# Fitting a helical minibinder to an archaeal CheC

A glutamate sits right beside a greasy patch of isoleucine, leucine and phenylalanine on the chemotaxis protein CheC from a Nitrososphaerota archaeon. A 63-residue minibinder was designed against this mixed surface and then altered one mutation at a time. All structures and binding outcomes here came from computation, and none from experiment.

Target sequence: MQENVLALDKINDLFNRYVTERTLPAFSKFLDEESTHKINTFTISDWRERNYKMVQSDSEFTSIYLNSKGDLRFGLLFLMDWKSTVAIVQKLISANNFSQELKKSALLETGNILTGSFFNAVSDKTDFTLMPSIPLYSVEPFSLLAEILEMNFAEAEEEAIINEVELIGNDTGLSIKLIIALDHNDAKKLK

Starting binder: GVDDDPDIKTDREVLEEYKEKAEKSEGKLKEMYEMLVEFAQEALDHHIAYFKRKEKEDDDDDN

Modelled complex:
């Protein structure tokens, strides 16, 4: 019996629930805008393969990266294109002009809010204790951002599980793509 | 103990910073900082609980 085999569909259902219960409402409240989401689950190598065109592109993304501390090992990579960064910041800051420092700060705090809401949803369902790391801001091609995520899971005996979540504002069409990596053995604990 | 841990001290400082920013802000920005206060408080509480659990585990002497 293969009862301990990790079922990606079950992980997808669990993460969809975490997103629906806490993260999507936090995103909607944060932007004062109704929102939708999409979620797909992969092994980390399959995730890289499905993003082949982005890996080959020199186009840069604004990113925020966090790890978890505590009972489960997560890596969270937030990706935003330029237009989405502007739209998010304009929702938060009512000034016509804002510095790059203010833009960076607003985006980092967006990452902190979405991370906090996600970790709380997991903790609500599992009793696991999770705390975020300090977020790292960067603007890089996707290939480098993907490497950062992969390097944090490179020594694992089995591939990390990726939940790729896209959060989409219904009024603006702005989006944040949240790439949630979870250690394979920790994913089994969520059953 | 807990009060001496540098990571927990950082969590307390982040919480107080967000409270200060929430107090000094208005409108949507204030709402953002109020959400961050809530999450920073929860992160601090979780960190304290985790520290105490690991402190008990580390009291096992493996010399």
């Amino acid at each position: 019996m293969q009862e301990n085999v990790l079922a990606l569909d079950k992980i997808n259902d669990l993460f969809n629930r975490y997103v629906t219960e806490r993260t999507l409402p936090a995103f909607s409240k944060f932007l004062d805008e109704e929102s939708t989401h999409k979620i797909n689950t992969f092994t980390i190598s399959d995730w890289r393969e499905r993003n082949y065109k982005m890996v080959q592109s020199d186009s840069e993304f604004t990113s925020i990266y966090l790890n978890s501390k505590g009972d489960l090992r997560f890596g969270l990579l937030f990706l935003m294109d330029w237009k989405s960064t502007v739209a998010i910041v304009q929702k938060l800051i009512s000034a016509n002009n804002f510095s790059q420092e203010l833009k960076k700060s607003a985006l980092l705090e967006t990452g902190n809010i979405l991370t906090g809401s996600f970790f709380n949803a997991v903790s609500d369902k599992t009793d696991f204790t999770l705390m975020p790391s300090i977020p790292l801001y960067s603007v890089e091609p996707f290939s480098l951002l993907a490497e950062i995520l992969e390097m944090n899971f490179a020594e694992a005996e089995e591939e990390a599980i990726i939940n790729e979540v896209e959060l989409i504002g219904n009024d603006t069409g702005l989006s944040i793509k949240l790439i949630i990596a979870l250690d394979h053995n920790d994913a089994k604990k969520l059953k | 103990g807990v009060d001496d841990d540098p990571d927990i001290k950082t969590d307390r400082e982040v919480l107080e910073e967000y409270k200060e920013k929430a107090e000094k802000s208005e409108g949507k920005l204030k709402e953002m900082y109020e959400m961050l206060v809530e999450f920073a408080q929860e992160a601090l509480d979780h960190h304290i609980a985790y520290f105490k659990r690991k402190e008990k585990e580390d009291d096992d002497d493996d010399n």

The binder's second helix made most of the starting interface. Its Met32, Met35 and Leu36 covered the area around the target's Phe30, Ile113 and that glutamate, Glu109, while its far end reached a strand carrying Met131. Each candidate was compared with the parent sequence, the best design up to that point.

## The patch around Phe30 and Glu109

K28R left predicted affinity about where it was. The binder's Lys28 had hydrogen-bonded to the backbone of the target's Lys29 and Phe30, and arginine did the same. It also stayed against Leu92, while trading side-chain contact with Phe30 for Asp32. One long, positive side chain seemed as suitable as the other, and lysine stayed.

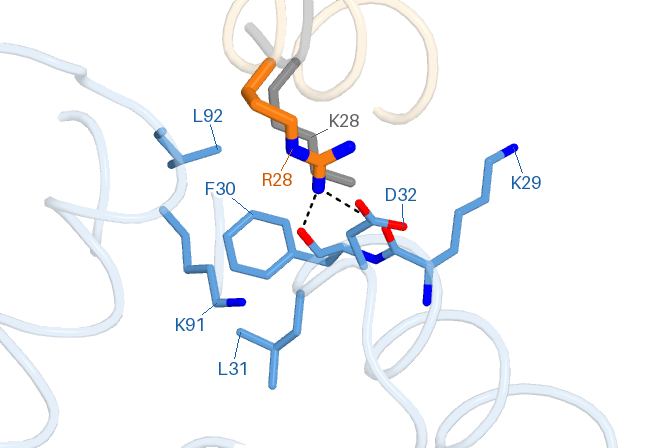
K28R near the target's Lys29, Phe30, Asp32 and Leu92, with the old side chain in gray, the new one in orange and target residues in blue. These views use one predicted model apiece and draw its polar contacts as dashes; the text follows the consensus of the predictions, so the two can differ.

L36Q ranked lower. Leucine had rested against the target's Glu109, Asn112 and Ile113, but with glutamine the model could not place the binder reliably. There were no new contacts to interpret, though a polar amide is plausibly a poor substitute for hydrocarbon next to Ile113.

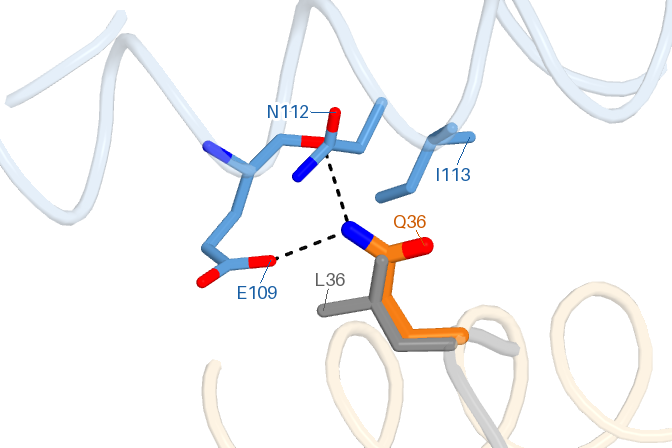
L36Q with the target's Glu109, Asn112 and Ile113.

## The first helix and the Met131 strand

D11L was predicted to strengthen binding greatly. Asp11, on the binder's first helix, had no lasting contact with the target, whereas leucine settled against Met131. The binder's Asp7 and Thr10 joined it there, and its Lys21 formed a salt bridge to Glu109 as Tyr18 let go of that residue. Replacing a charge with a hydrophobic side chain probably helped the first helix dock on the methionine. This candidate became the parent sequence.

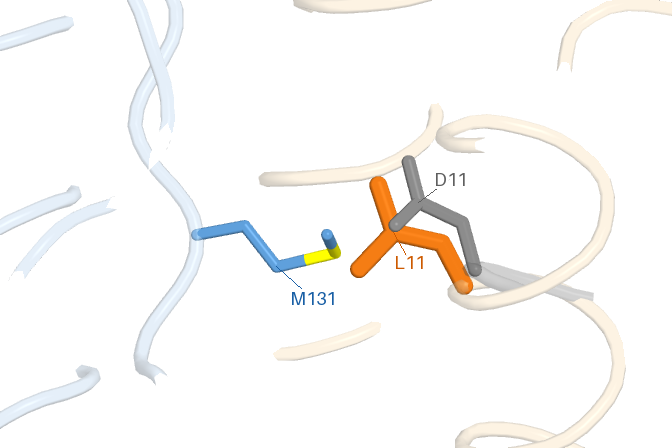
D11L beside the target's Met131, with the old binder laid onto the new pose.

## Along the second helix

E31K made the binder less likely to bind, by the model. Neither glutamate nor lysine held a contact with the target from this position, but the binder's nearby Lys28 lost its hydrogen bonds to the target backbone and its contact with Phe30. The effect looked indirect: a new positive charge about one helical turn away may have pushed Lys28 out of place.

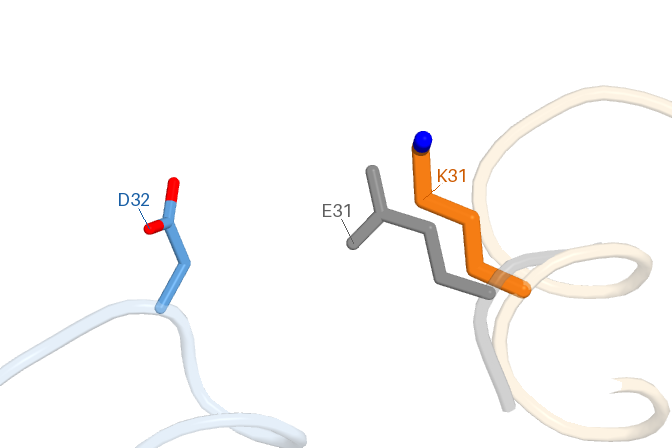
E31K with the target's Asp32.

Predicted affinity was also lower with E42H. The binder's glutamate had formed a salt bridge with the target's Arg22 and a hydrogen bond with Asn120. Histidine hydrogen-bonded to Asn120 and Asp124 but gave up the salt bridge, and the binder's His46 lost its own bond to Asp124. Those losses apparently outweighed the gains, which included a distant salt bridge from the binder's Arg53 to Asp127.

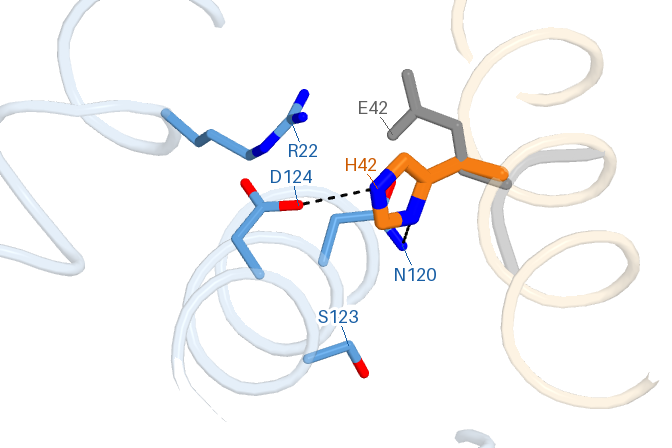
E42H among the target's Arg22, Asn120, Ser123 and Asp124.

K28E was computed to be strongly unfavorable. Glutamate lay against the target's Lys91 and Leu92, without lysine's hydrogen bonds to the backbone of Lys29 and Phe30. A carboxylate cannot donate to backbone carbonyls as lysine and arginine can, and the target's Asp32 may have repelled it too.

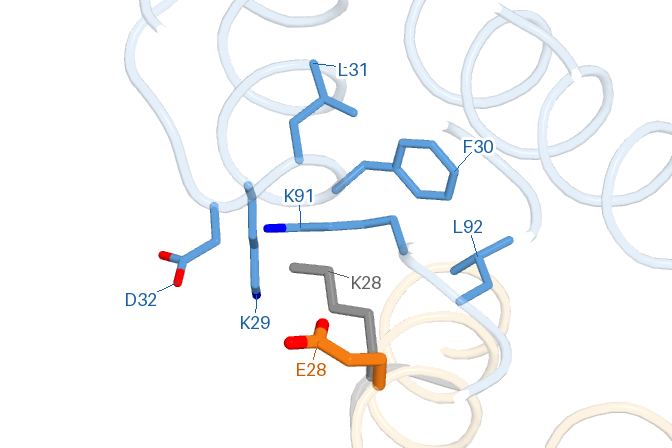
K28E near the target's Lys29, Phe30, Asp32, Lys91 and Leu92.

M35V ranked far lower. The binder's methionine had stretched across to the target's Ala26 and Lys29, and the valine version yielded no trustworthy complex. Valine is shorter and less comfortable in a helix, so either lost reach or a less stable helix could have been responsible.

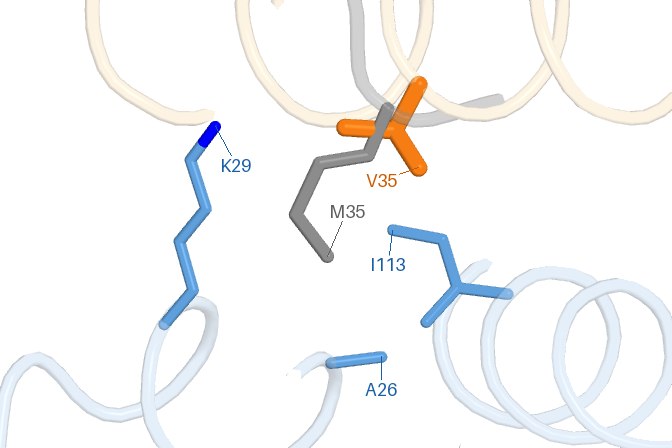
M35V with the target's Ala26, Lys29 and Ile113.

## Around Asn120 and Asp124

With A43M, the binder was more likely to bind, by the model. Alanine had only grazed the target's Asn120. Methionine extended to Gly116, Phe119 and Pro132, and elsewhere the binder's Tyr18 regained its hydrogen bond to Glu109. The flexible, nonpolar chain appeared to fill a space between the target's helix and strand that alanine had left empty. Met43 joined Leu11 in the parent sequence.

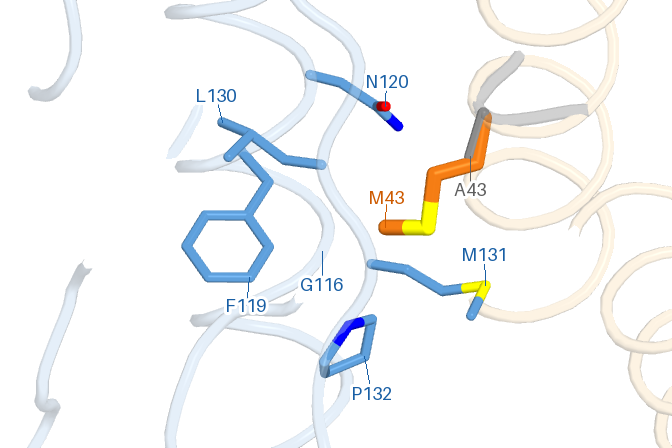
A43M beside the target's Gly116, Phe119, Asn120 and Pro132.

H46E was predicted to weaken binding sharply. The binder's histidine had leaned on the target's Ser123 and hydrogen-bonded to Asp124, while glutamate merely brushed Asp127, Phe128 and Thr129. The binder's Arg53 also lost its bond to the Asp127 backbone. Putting an acid in place of a hydrogen-bond donor was probably costly so close to the target's aspartates.

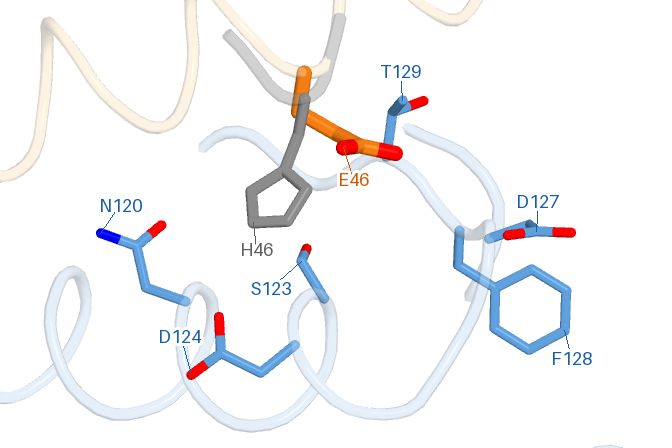
H46E near the target's Ser123, Asp124, Asp127, Phe128 and Thr129.

E42R ranked about level with the parent sequence and was not kept. Reversing the charge replaced the salt bridge to the target's Arg22 with one to Asp124, although it left the new arginine close to the like-charged Arg22. Sitting between opposite charges, this position could apparently pair with either. Histidine had paired with neither, which may explain its poorer showing.

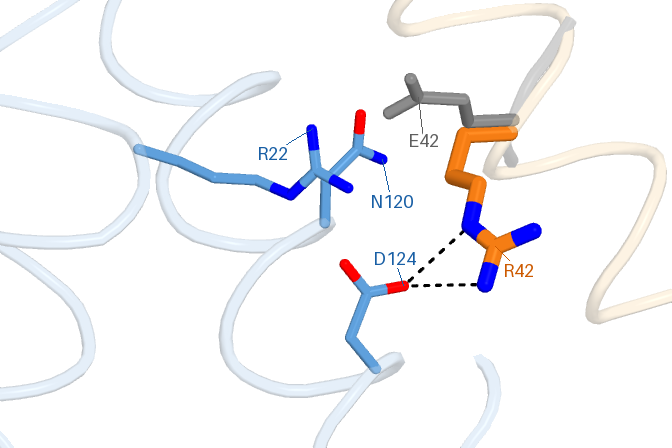
E42R with the target's Arg22, Asn120 and Asp124.

## Back to the Phe30 and Glu109 patch

K28F was computed to be unfavorable. In this parent sequence, Lys28 bonded to the target's Lys29 and Phe30 backbone, touched Phe30, Lys91 and Leu92, and formed a salt bridge with Asp32. Phenylalanine only rested against Asp32. Together with the arginine and glutamate results, this suggested that a positive hydrogen-bond donor mattered more here than hydrophobic bulk.

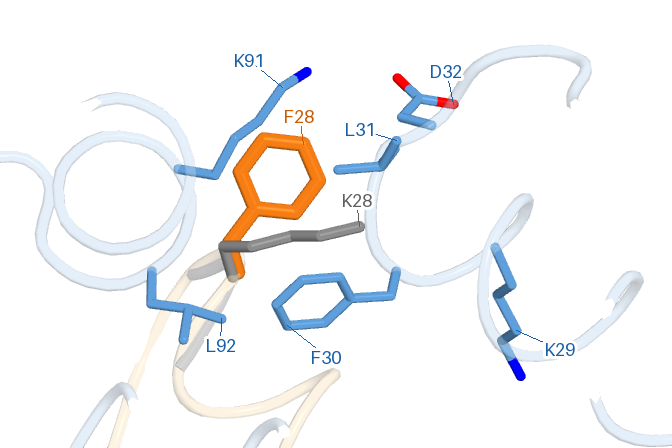
K28F near the target's Phe30, Asp32, Lys91 and Leu92.

Predicted affinity fell a long way with L36K. Lysine stayed against the target's Glu109 and Ile113, and even added a salt bridge to Glu109 and a hydrogen bond to Asn112. However, the binder's Tyr18 lost its bond to Glu109. The new polar contacts probably could not repay the cost of stripping water from a charge in the space leucine had occupied.

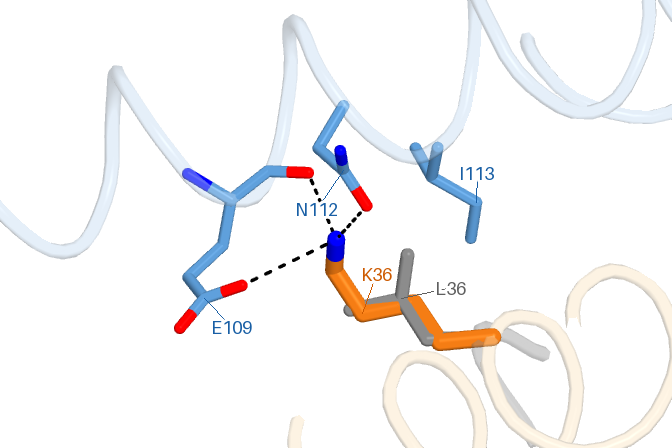
L36K with the target's Glu109, Asn112 and Ile113.

L36F ranked lower too. Of leucine's partners on the target, phenylalanine kept Asn112 but lost Glu109 and Ile113, and the binder's Lys21 lost its salt bridge to Glu109. Being hydrophobic was evidently not enough. Considering glutamine and lysine as well, the position seemed to need both leucine's nonpolar character and its compact shape.

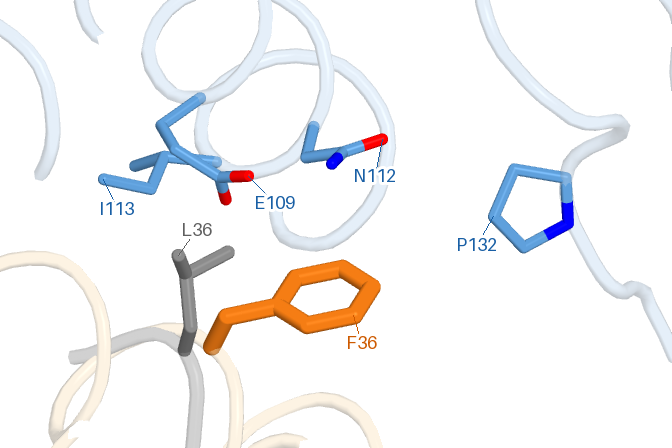
L36F with the target's Glu109, Asn112, Ile113 and Pro132.

## The Gly116 and Ser117 surface and its flanks

F39E was predicted to strengthen binding. Phenylalanine had covered the target's Ala26, Ile113, Gly116 and Ser117, with its backbone bonded to Asn120. Glutamate gave up Ala26 and Ile113, kept the rest, and added hydrogen bonds to the Ser117 backbone and to Asn120. Meanwhile the binder's Met35 picked up Phe30 and Ile113, though Glu42 lost its bond to Asn120.

The ring had been lying on a partly polar surface. Glutamate likely served those polar groups better, while Met35 took over some of the hydrophobic cover. The mutation was carried forward.

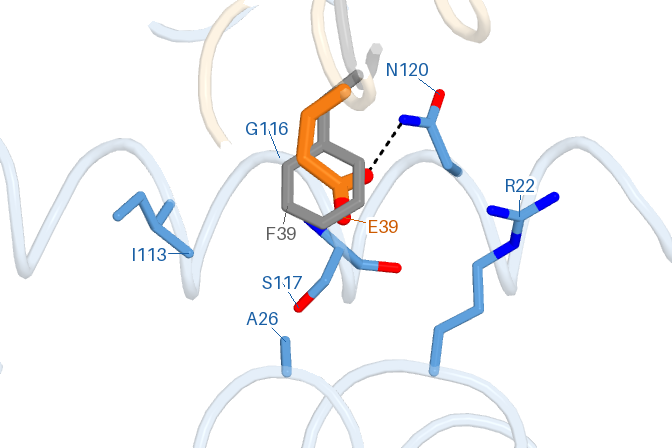
F39E among the target's Ala26, Ile113, Gly116, Ser117 and Asn120.

E34D made no real difference to predicted affinity. The binder's residue 34 had no persistent partner on the target before or after, so shortening the acid had little to disturb. The parent sequence kept glutamate.

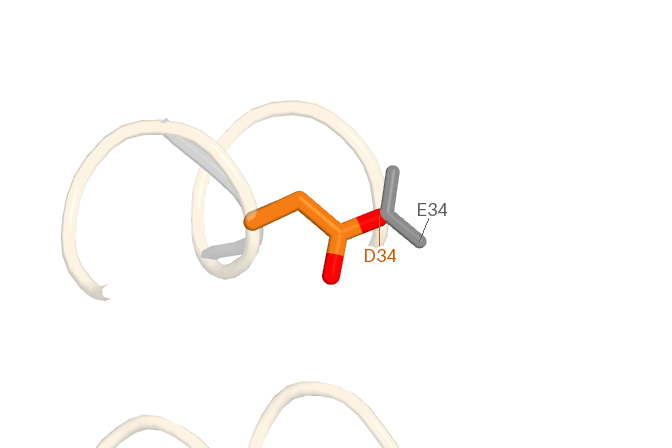
E34D, with no target residue close enough to be drawn.

M43Y left the binder much less likely to bind, by the model. Methionine had nestled against the target's Phe119, Met131 and Pro132, whereas tyrosine produced no dependable binding arrangement. A rigid ring with a polar tip may simply not fit a space that was too roomy for alanine but suited a flexible chain.

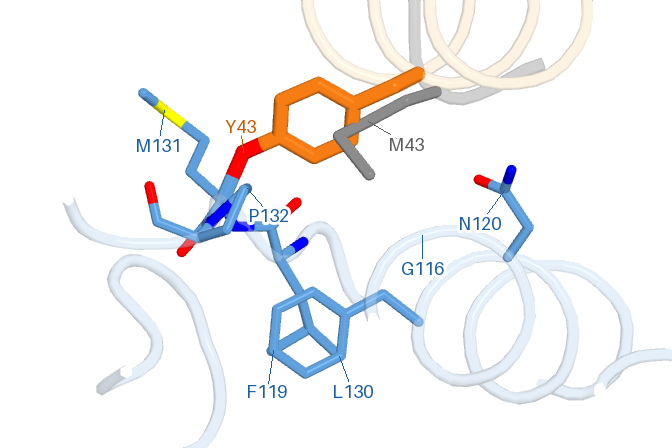
M43Y beside the target's Phe119, Asn120, Met131 and Pro132.

## The whole interface

The best design was D11L+F39E+A43M. It ranked far higher than the starting binder, and its interface was modelled with confidence.

Final binder: GVDDDPDIKTLREVLEEYKEKAEKSEGKLKEMYEMLVEEAQEMLDHHIAYFKRKEKEDDDDDN

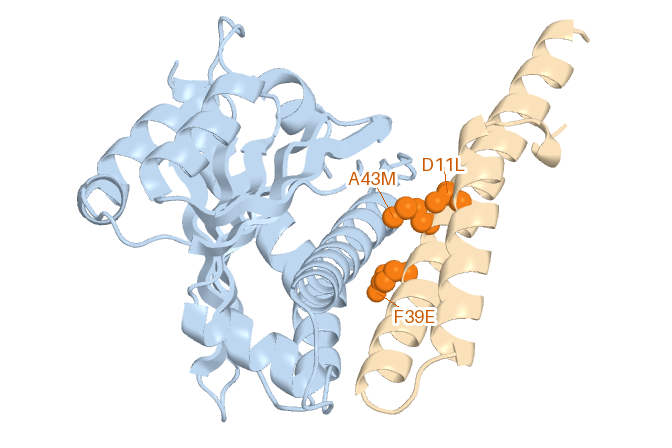
The final complex, with the target in pale blue, the binder in pale orange and the side chains that differ from the start as orange spheres.

The predictions favor well-fitted nonpolar side chains at several binder positions. Leucine at 11 meets the target's Met131, methionine at 35 spans Ala26 to Ile113, leucine at 36 sits by Glu109 and Ile113, and methionine at 43 reaches Phe119 and Pro132. The binder's Met32 and Tyr18 also stayed in the interface, but were never varied.

Around these, the model prefers polar side chains matched to their neighbors on the target. That means glutamate at binder position 39 for Ser117 and Asn120, glutamate or arginine at 42 between Arg22 and Asp124, and histidine at 46 for Asp124. Lysine or arginine suits position 28, although the final model no longer showed its hydrogen bonds to the target backbone.

The predictions argue against acids at binder positions 28 and 46, aromatic rings at 28, 36 and 43, polar or charged residues at 36, valine at 35, histidine at 42 and lysine at 31. On this target, a new salt bridge is not expected to rescue a mutation that spoils a good hydrophobic fit.